# Editing a minibinder against a charged helical surface

How do you grip a surface where exposed leucines lie among lysine, arginine and glutamate? A binder has to cover the nonpolar side chains without stranding their charged neighbors away from water. That is the problem at this largely helical site on bacterial 2-C-methyl-D-erythritol 2,4-cyclodiphosphate synthase. All structures and binding effects here are computed predictions, not measurements.

Target: MFRIGIGKDSHLFDKAKEGEFLLGGVSFEGHPFNAHSDGDVVYHSVFNAISSALGKRSIGYYFPNTSERERGRDSSNYIKEALLWMHESGLRVVSLSIAIECQFPKIEPTVDNMKENLSFLLELPKECIGITATSGEGATPWGRGEGVEVISVVLLSK

Starting binder, 63 residues: VKDDEKYRLVIFVKFSDPNDPYEEEIDIARYKNLTKKEIDEIIEEYKKLLKEGKFNKLYVFIH

Here is the predicted structure of the unmutated complex.
């Protein structure tokens, strides 16, 4: 028995600030995301994919940004909650595919590091994790450097 | 359950920092190739830590 989930998230850069931002647990220099958590849009997208596969709601339903306690929070905690729900349902992650759209940063040099972080967090072999990236030829805000959009697809099994 | 059978153990713990009671952190510990006796010993250690207040919630999954 298999369960499929798709999840999406995006964040705009706060170009009035300088600092670090995270994608897939990898730190980059630039502008921080305009987000209440640490803004790791890859991890948020993965949360949404797992939650969707379990028949549950988006990240904002469970962790609303209306409170100071979500400010700066480590986004791996969101994934860990989804993993807890997954284990309660007797399921495991067997495959993960991630599509990233952004002009900045360059994703390709960091793909192996992102896979390593996700592999550890999900207990999923790196060969079962796929990450692709595109700027979409600048057709979108993400491809024009205004932020990052991520779509993740996950397959769960007993 | 035979003593020579091997299992996976996955433990989730949740902790709220007393200085930031609104923030909850989750840790996962994963163990492979355990006998039932080893599982029982590990679970007892986590139960002891729970009673000592080292974390607030304990979840145990055996596969």
């Amino acid at each position: 028995m298999f369960r499929i989930g798709i999840g999406k998230d995006s964040h705009l850069f706060d170009k009035a600030k300088e600092g670090e931002f995270l994608l897939g647990g990898v730190s980059f220099e630039g502008h921080p995301f305009n987000a209440h958590s640490d803004g790791d849009v890859v991890y948020h997208s993965v949360f949404n994919a797992i939650s969707s596969a379990l028949g549950k709601r988006s990240i904002g339903y469970y962790f609303p940004n209306t409170s100071e306690r979500e400010r700066g929070r480590d986004s791996s905690n969101y994934i860990k909650e989804a993993l807890l729900w997954m284990h309660e349902s007797g399921l495991r992650v067997v495959s993960l595919s991630i599509a990233i759209e952004c002009q900045f940063p360059k994703i390709e040099p960091t793909v192996d590091n992102m896979k390593e972080n996700l592999s550890f967090l999900l207990e999923l072999p790196k060969e079962c994790i796929g990450i692709t990236a595109t700027s979409g030829e600048g057709a979108t805000p993400w491809g024009r450097g205004e932020g990052v959009e991520v779509i993740s697809v996950v397959l769960l099994s007993k | 359950v035979k003593d020579d059978e091997k299992y996976r153990l996955v433990i989730f713990v949740k902790f709220s920092d007393p200085n930031d009671p609104y923030e909850e952190e989750i840790d996962i510990a994963r163990y492979k190739n355990l006998t039932k006796k080893e599982i029982d010993e590990i679970i007892e250690e986590y139960k002891k830590l729970l009673k000592e207040g080292k974390f607030n919630k304990l979840y145990v999954f055996i596969h």

The binder presents three strands to the target. Each variant is compared with the template, the best design so far.

## Y22I, E24Y and F61I

Relative to the template, predicted binding deteriorates sharply with these edits. Binder F61, on strand 3, normally lies against target L84, H87 and E88, while Y22 and E24 make little or no contact. The variant finds no reliable placement. Losing the flat ring is a plausible cause, though the other edits may contribute.

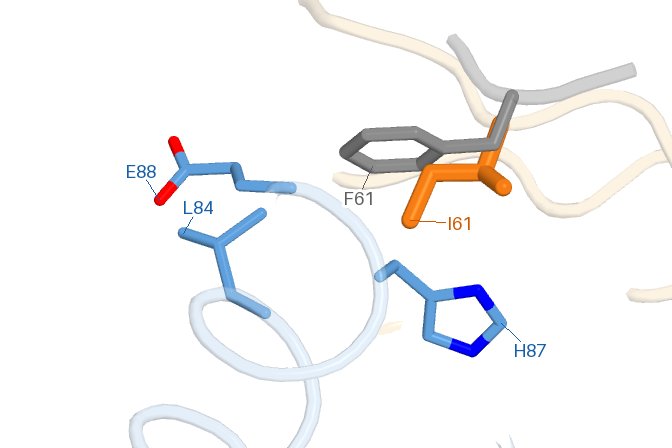
F61I by target L84, H87 and E88, overlaid on the template's pose, with the old side chain gray, the new one orange and target residues blue. The close-ups each come from a single predicted structure, whose polar contacts are dashed; the text goes by what most predictions agree on, which may be fewer bonds.

## F12L, Y59F and F61W

With these edits, the modeled interaction is severely undermined, and no dependable pose emerges. In the template, binder F12 on strand 1 covers target L83, L84 and H87, while Y59 and F61 also meet L84. The replacements are all hydrophobic, so shape may matter as much as greasiness.

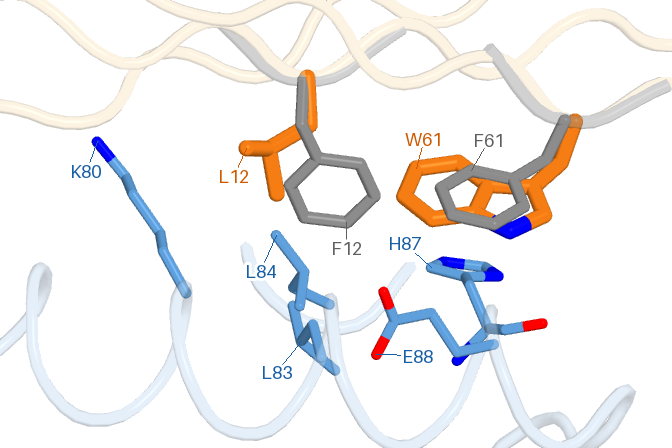
F61W and F12L with target K80, L83, L84, H87 and E88.

## E23R

The verdict on E23R is improved predicted binding. The binder's loop glutamate rests against target R73, whereas the arginine hydrogen-bonds to the backbone of target R71. Its long reach and donor groups may explain why a positive residue suits this arginine-rich stretch. E23R joins the template.

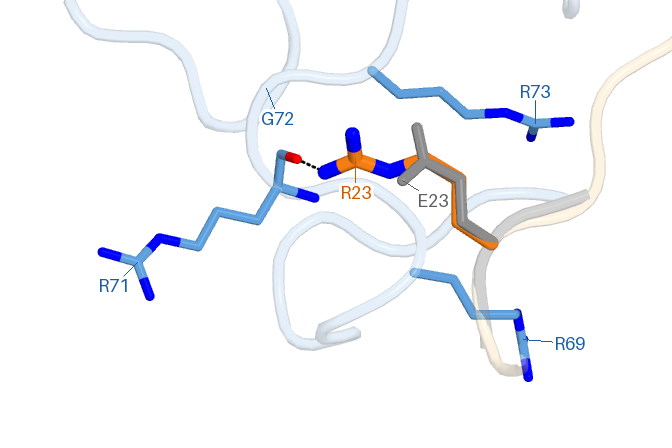
E23R beside target R69, R71, G72 and R73.

## R8A, D27N and R30E

Predicted binding with this trio worsens. Binder R8 and R30 give up their salt bridges to target E123, and N27 only grazes target K80, where D27 forms an ion pair. E30 also loses the hydrogen bonds to the backbone of target F120 and L121 and puts negative charge beside E123. Any of these could be costly.

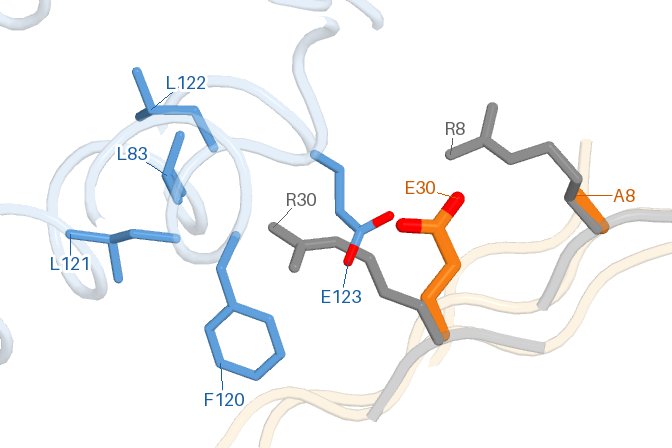
R30E and R8A with target L83, F120, L121, L122 and E123.

## E25A, I26Q and I28T

Modeled with the target, this variant appears a far weaker binder and has no trustworthy placement. On the template's strand 2, E25 hydrogen-bonds to target N77, I26 lies against K80 and E81, and I28 meets K80. Those charged target residues have hydrocarbon stems, which polar replacements probably cover less well.

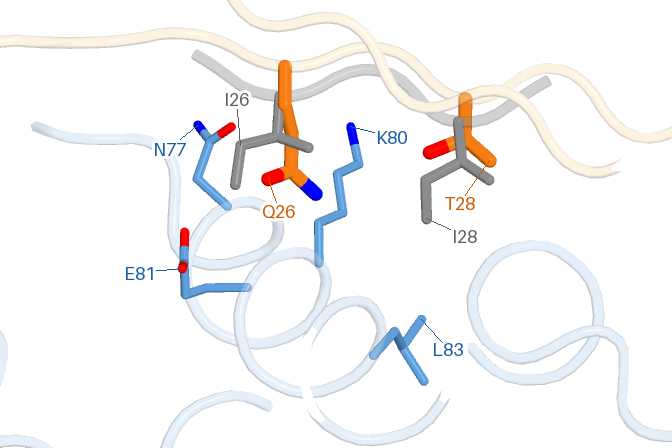
I26Q and I28T, overlaid on the template's pose, with target N77, K80, E81 and L83.

## E25I, I28V and F61Y

Against the template, predicted binding deteriorates greatly. The pose shifts: binder I25 and V28 lose hold of target N77 and K80, and Y61 keeps H87 but leaves L84 and E88. Binder I26 also drops its backbone hydrogen bond to K80. Chemically modest edits, combined, can apparently dislodge the sheet.

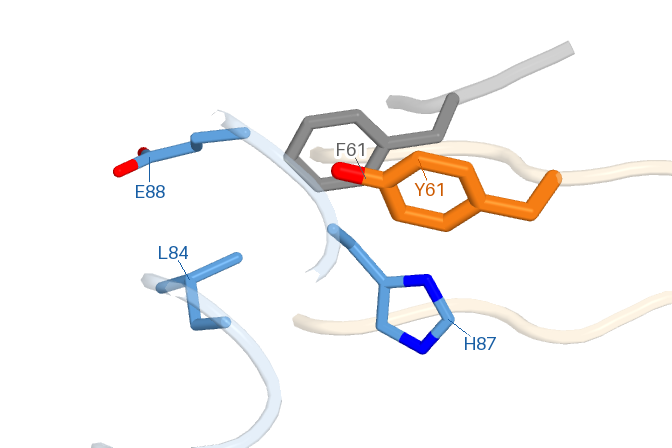
F61Y with target L84, H87 and E88.

## V10Y, F12Q and Y59I

These edits badly undermine the computed interaction, leaving the binder's position uncertain. Binder V10 normally touches target H87, beside the leucines covered by F12 and Y59. Tyrosine may crowd the histidine, while glutamine and isoleucine remove rings from that nonpolar patch.

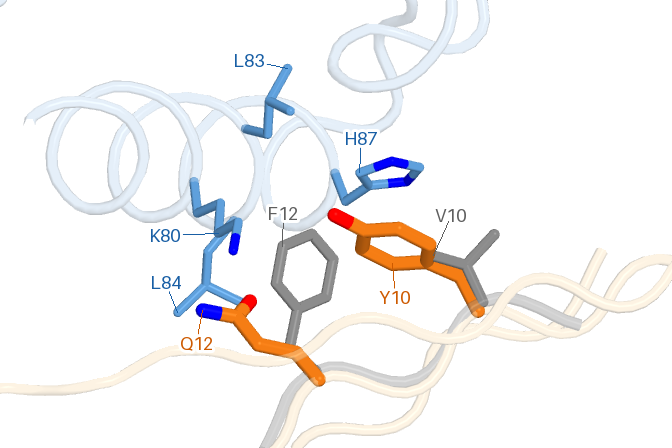
V10Y and F12Q, overlaid on the template's pose, with target K80, L83, L84 and H87.

## E25Y

The verdict on E25Y is essentially unchanged predicted binding. Tyrosine only brushes target N77, giving up the glutamate's hydrogen bond, while binder K32 gains a salt bridge to target E123. That hydrogen bond seems dispensable, or else compensated. The template keeps E25.

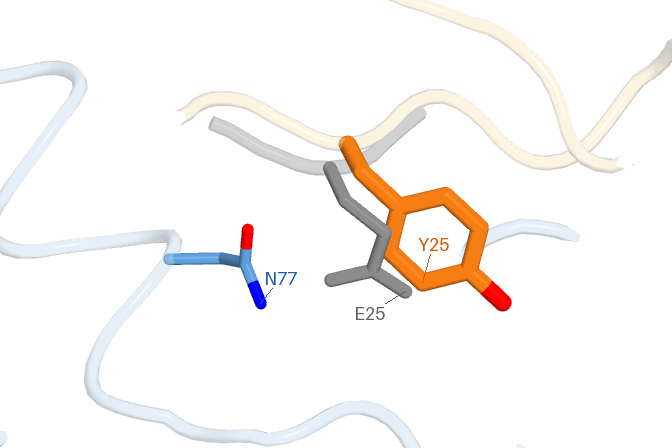
E25Y next to target N77.

## R30V, F61H and H63T

Predicted binding worsens greatly with this set. Binder V30 still touches target E123 but loses the salt bridge and the backbone hydrogen bonds to F120 and L121. The smaller, more polar H61 keeps target H87 and E88 but leaves L84, and T63 loses a faint contact with H87. A new bridge from binder K32 to E123 evidently cannot compensate.

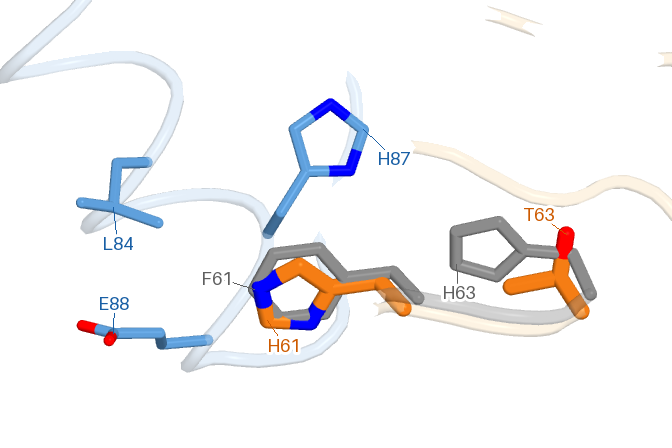
F61H and H63T with target L84, H87 and E88.

## Y22G, R30Y and H63D

In the model, this variant seems about as good a binder as the template, which stays. Binder Y30 loses the E123 salt bridge and the F120 hydrogen bond, but still touches E123 and bonds to the target's L121 backbone. Binder I28 gains target L83, while G22 and D63 remain peripheral. Perhaps reaching that backbone matters more than carrying a charge.

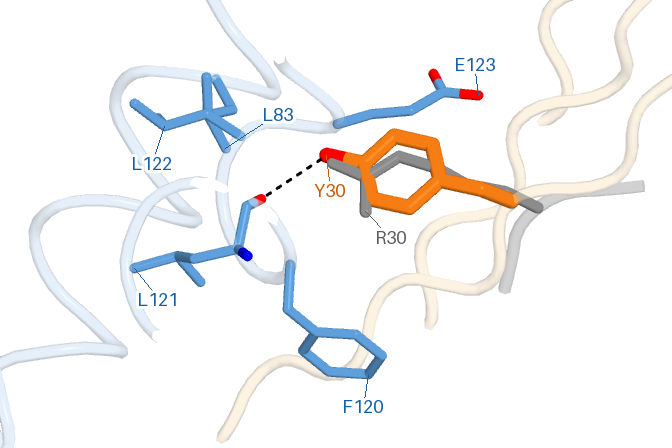
R30Y with target L83, F120, L121, L122 and E123.

## R30I, F61Y and H63E

Compared with the template, predicted binding deteriorates steeply. Binder Y61 keeps the phenylalanine's partners, E63 hydrogen-bonds to target H87, and K32 pairs with target E123. Binder I26 trades its K80 hydrogen bond and E81 contact for nonpolar contact with N77 and L84. However, I30 can supply neither the arginine's hydrogen bonds nor its salt bridge. That is a likely cost, though the new hydroxyl at 61 may also hurt.

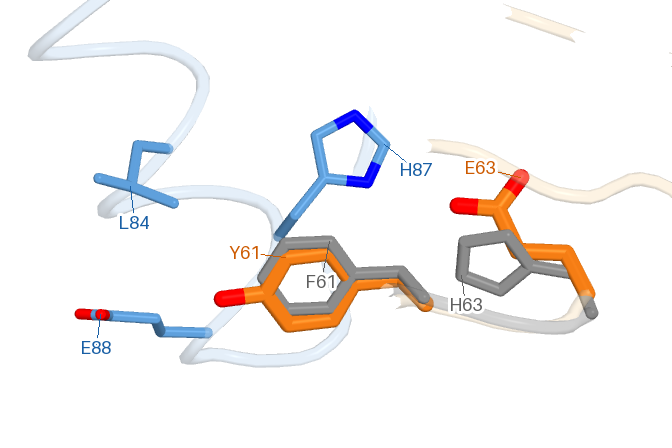
F61Y and H63E with target L84, H87 and E88.

## V10T, K36L and N56T

Together, these edits reinforce the predicted interaction. Binder T10, shaped like valine, still rests on target H87, while helix position 36 and strand position 56 remain outside the interface. Binder I26 settles against target N77 and L84, giving up E81 and its K80 hydrogen bond. The previous variant shows that same exchange, so the contacts do not explain the gain. All three edits enter the template.

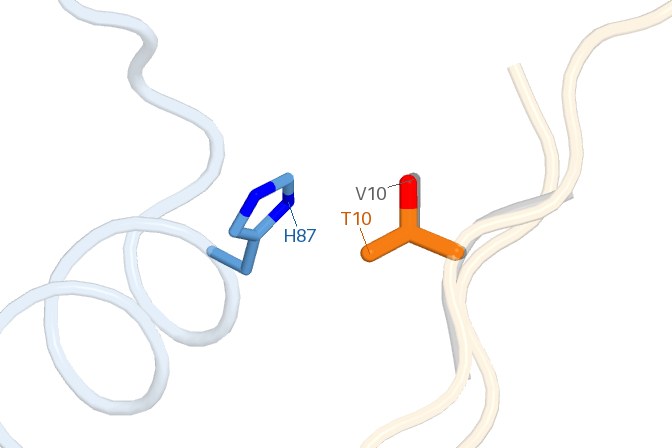
V10T beside target H87.

## Y22E

The verdict on Y22E is no real change in predicted binding, and Y22 stays. Either side chain on this binder loop only skims target R69. An opposite charge nearby apparently offers little without a close pairing.

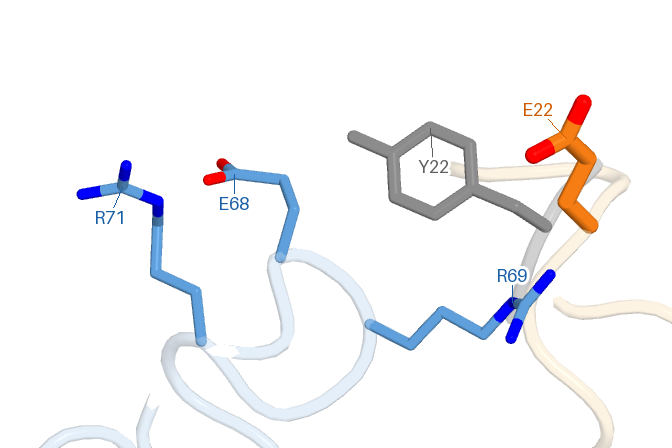
Y22E with target E68, R69 and R71.

## V1Q, D20N and E25D

Predicted binding improves with these edits. Binder positions 1 and 20 make no lasting target contact before or after. D25 exchanges the hydrogen bond to target N77 for a salt bridge with R73, while still touching N77. The shorter acid may place its charge better, though it is not tested alone. All three carry forward.

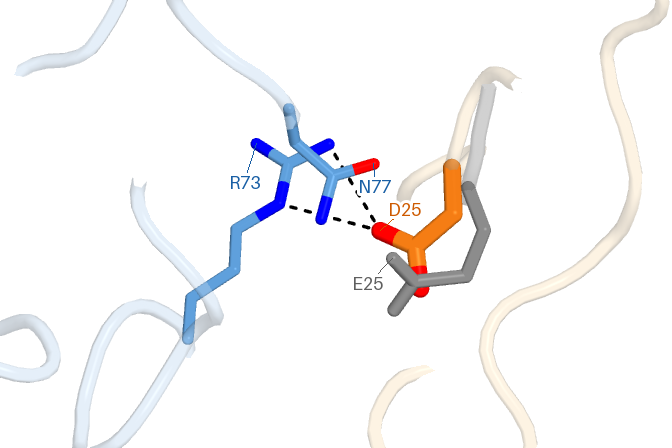
E25D with target R73 and N77.

## K14Q, R23G and I26N

This variant models as a much weaker binder, without a convincing pose. The edits remove binder K14's salt bridge to target E81 and R23's contact with R73, which it now touches despite their like charges. Small, polar asparagine is also probably a poor substitute for I26 against target N77, K80 and L84.

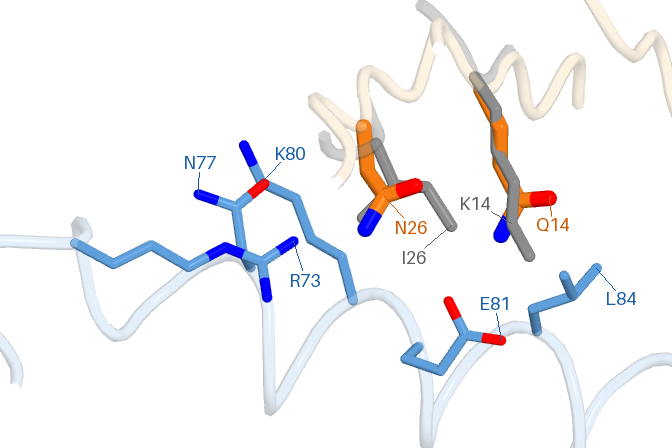
I26N and K14Q, overlaid on the template's pose, with target R73, N77, K80, E81 and L84.

## N20Q, R23E and D27E

Relative to the template, predicted binding deteriorates drastically, and the placement becomes unreliable. Binder N20 has no steady partner to lose. R23E reverses an earlier gain, although it removes a like charge beside target R73, and D27E lengthens the acid paired with target K80. Geometry may outweigh simple charge matching here.

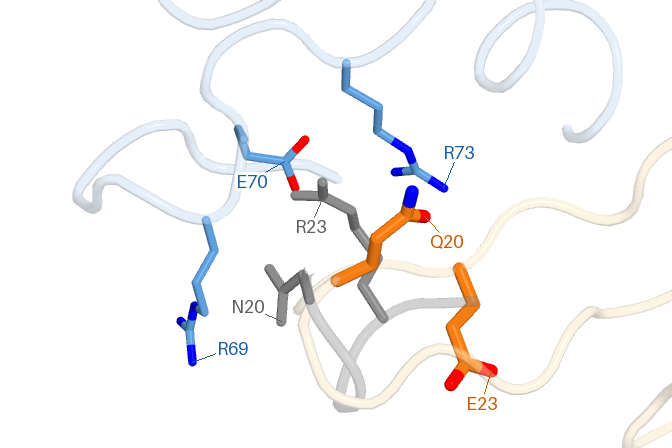
R23E and N20Q, overlaid on the template's pose, with target R69, E70 and R73.

## P18K, I43V and F55I

These edits leave the computed interaction essentially undisturbed. Binder loop positions 18 and 55 and helix position 43 have no steady target contact with either side chain, which probably explains the tolerance. None is kept.

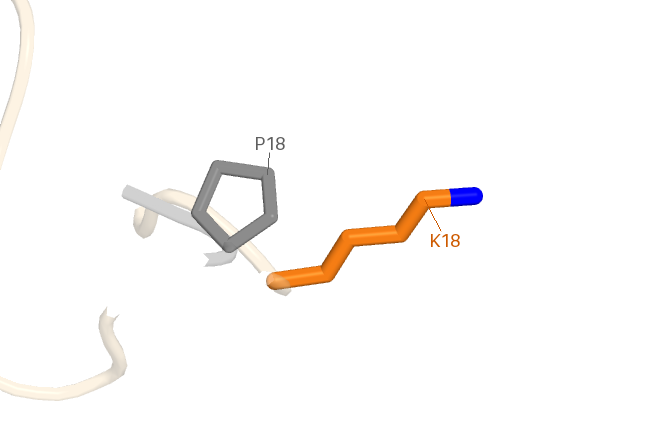
P18K, with no target residue close enough to draw.

## The resulting design

The best design carries V1Q, V10T, D20N, E23R, E25D, K36L and N56T. It is predicted to bind far better than the start, with a confidently modeled interface.

Final binder: QKDDEKYRLTIFVKFSDPNNPYREDIDIARYKNLTLKEIDEIIEEYKKLLKEGKFTKLYVFIH

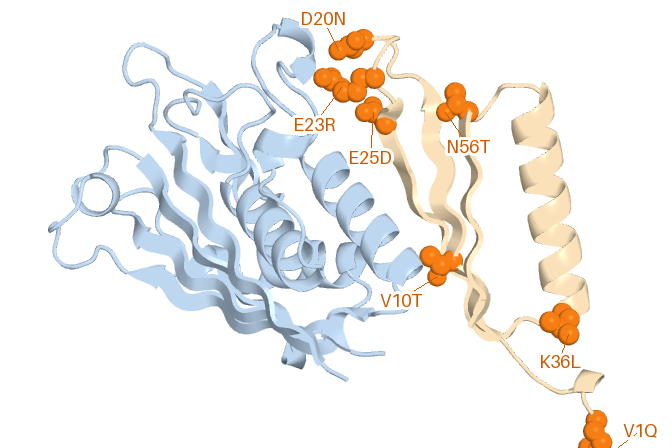
The whole final complex, with the target pale blue, the binder pale orange and side chains that differ from the start as orange spheres.

## What this target wants

The predictions favor nonpolar cover over target L83, L84 and H87, supplied by binder F12, Y59 and F61, with compact threonine or valine at 10. Binder I26 and I28 extend that cover along target K80, and the I26 backbone bonds to N77. Every variant altering those rings or isoleucines is predicted to bind far worse, though always with other edits present.

Around this core, the models favor well-placed polar groups: binder R8 at target E123, K14 at E81, D25 at R73 and D27 at K80, plus arginine at 23. Binder position 30 appears to need a long hydrogen-bond donor that reaches the target's L121 backbone, such as arginine or tyrosine.

The predictions argue against reshaping the aromatic cluster, making the strand 2 isoleucines polar, placing an acid or a branched aliphatic residue at 30, and choosing a charge solely because its opposite lies nearby.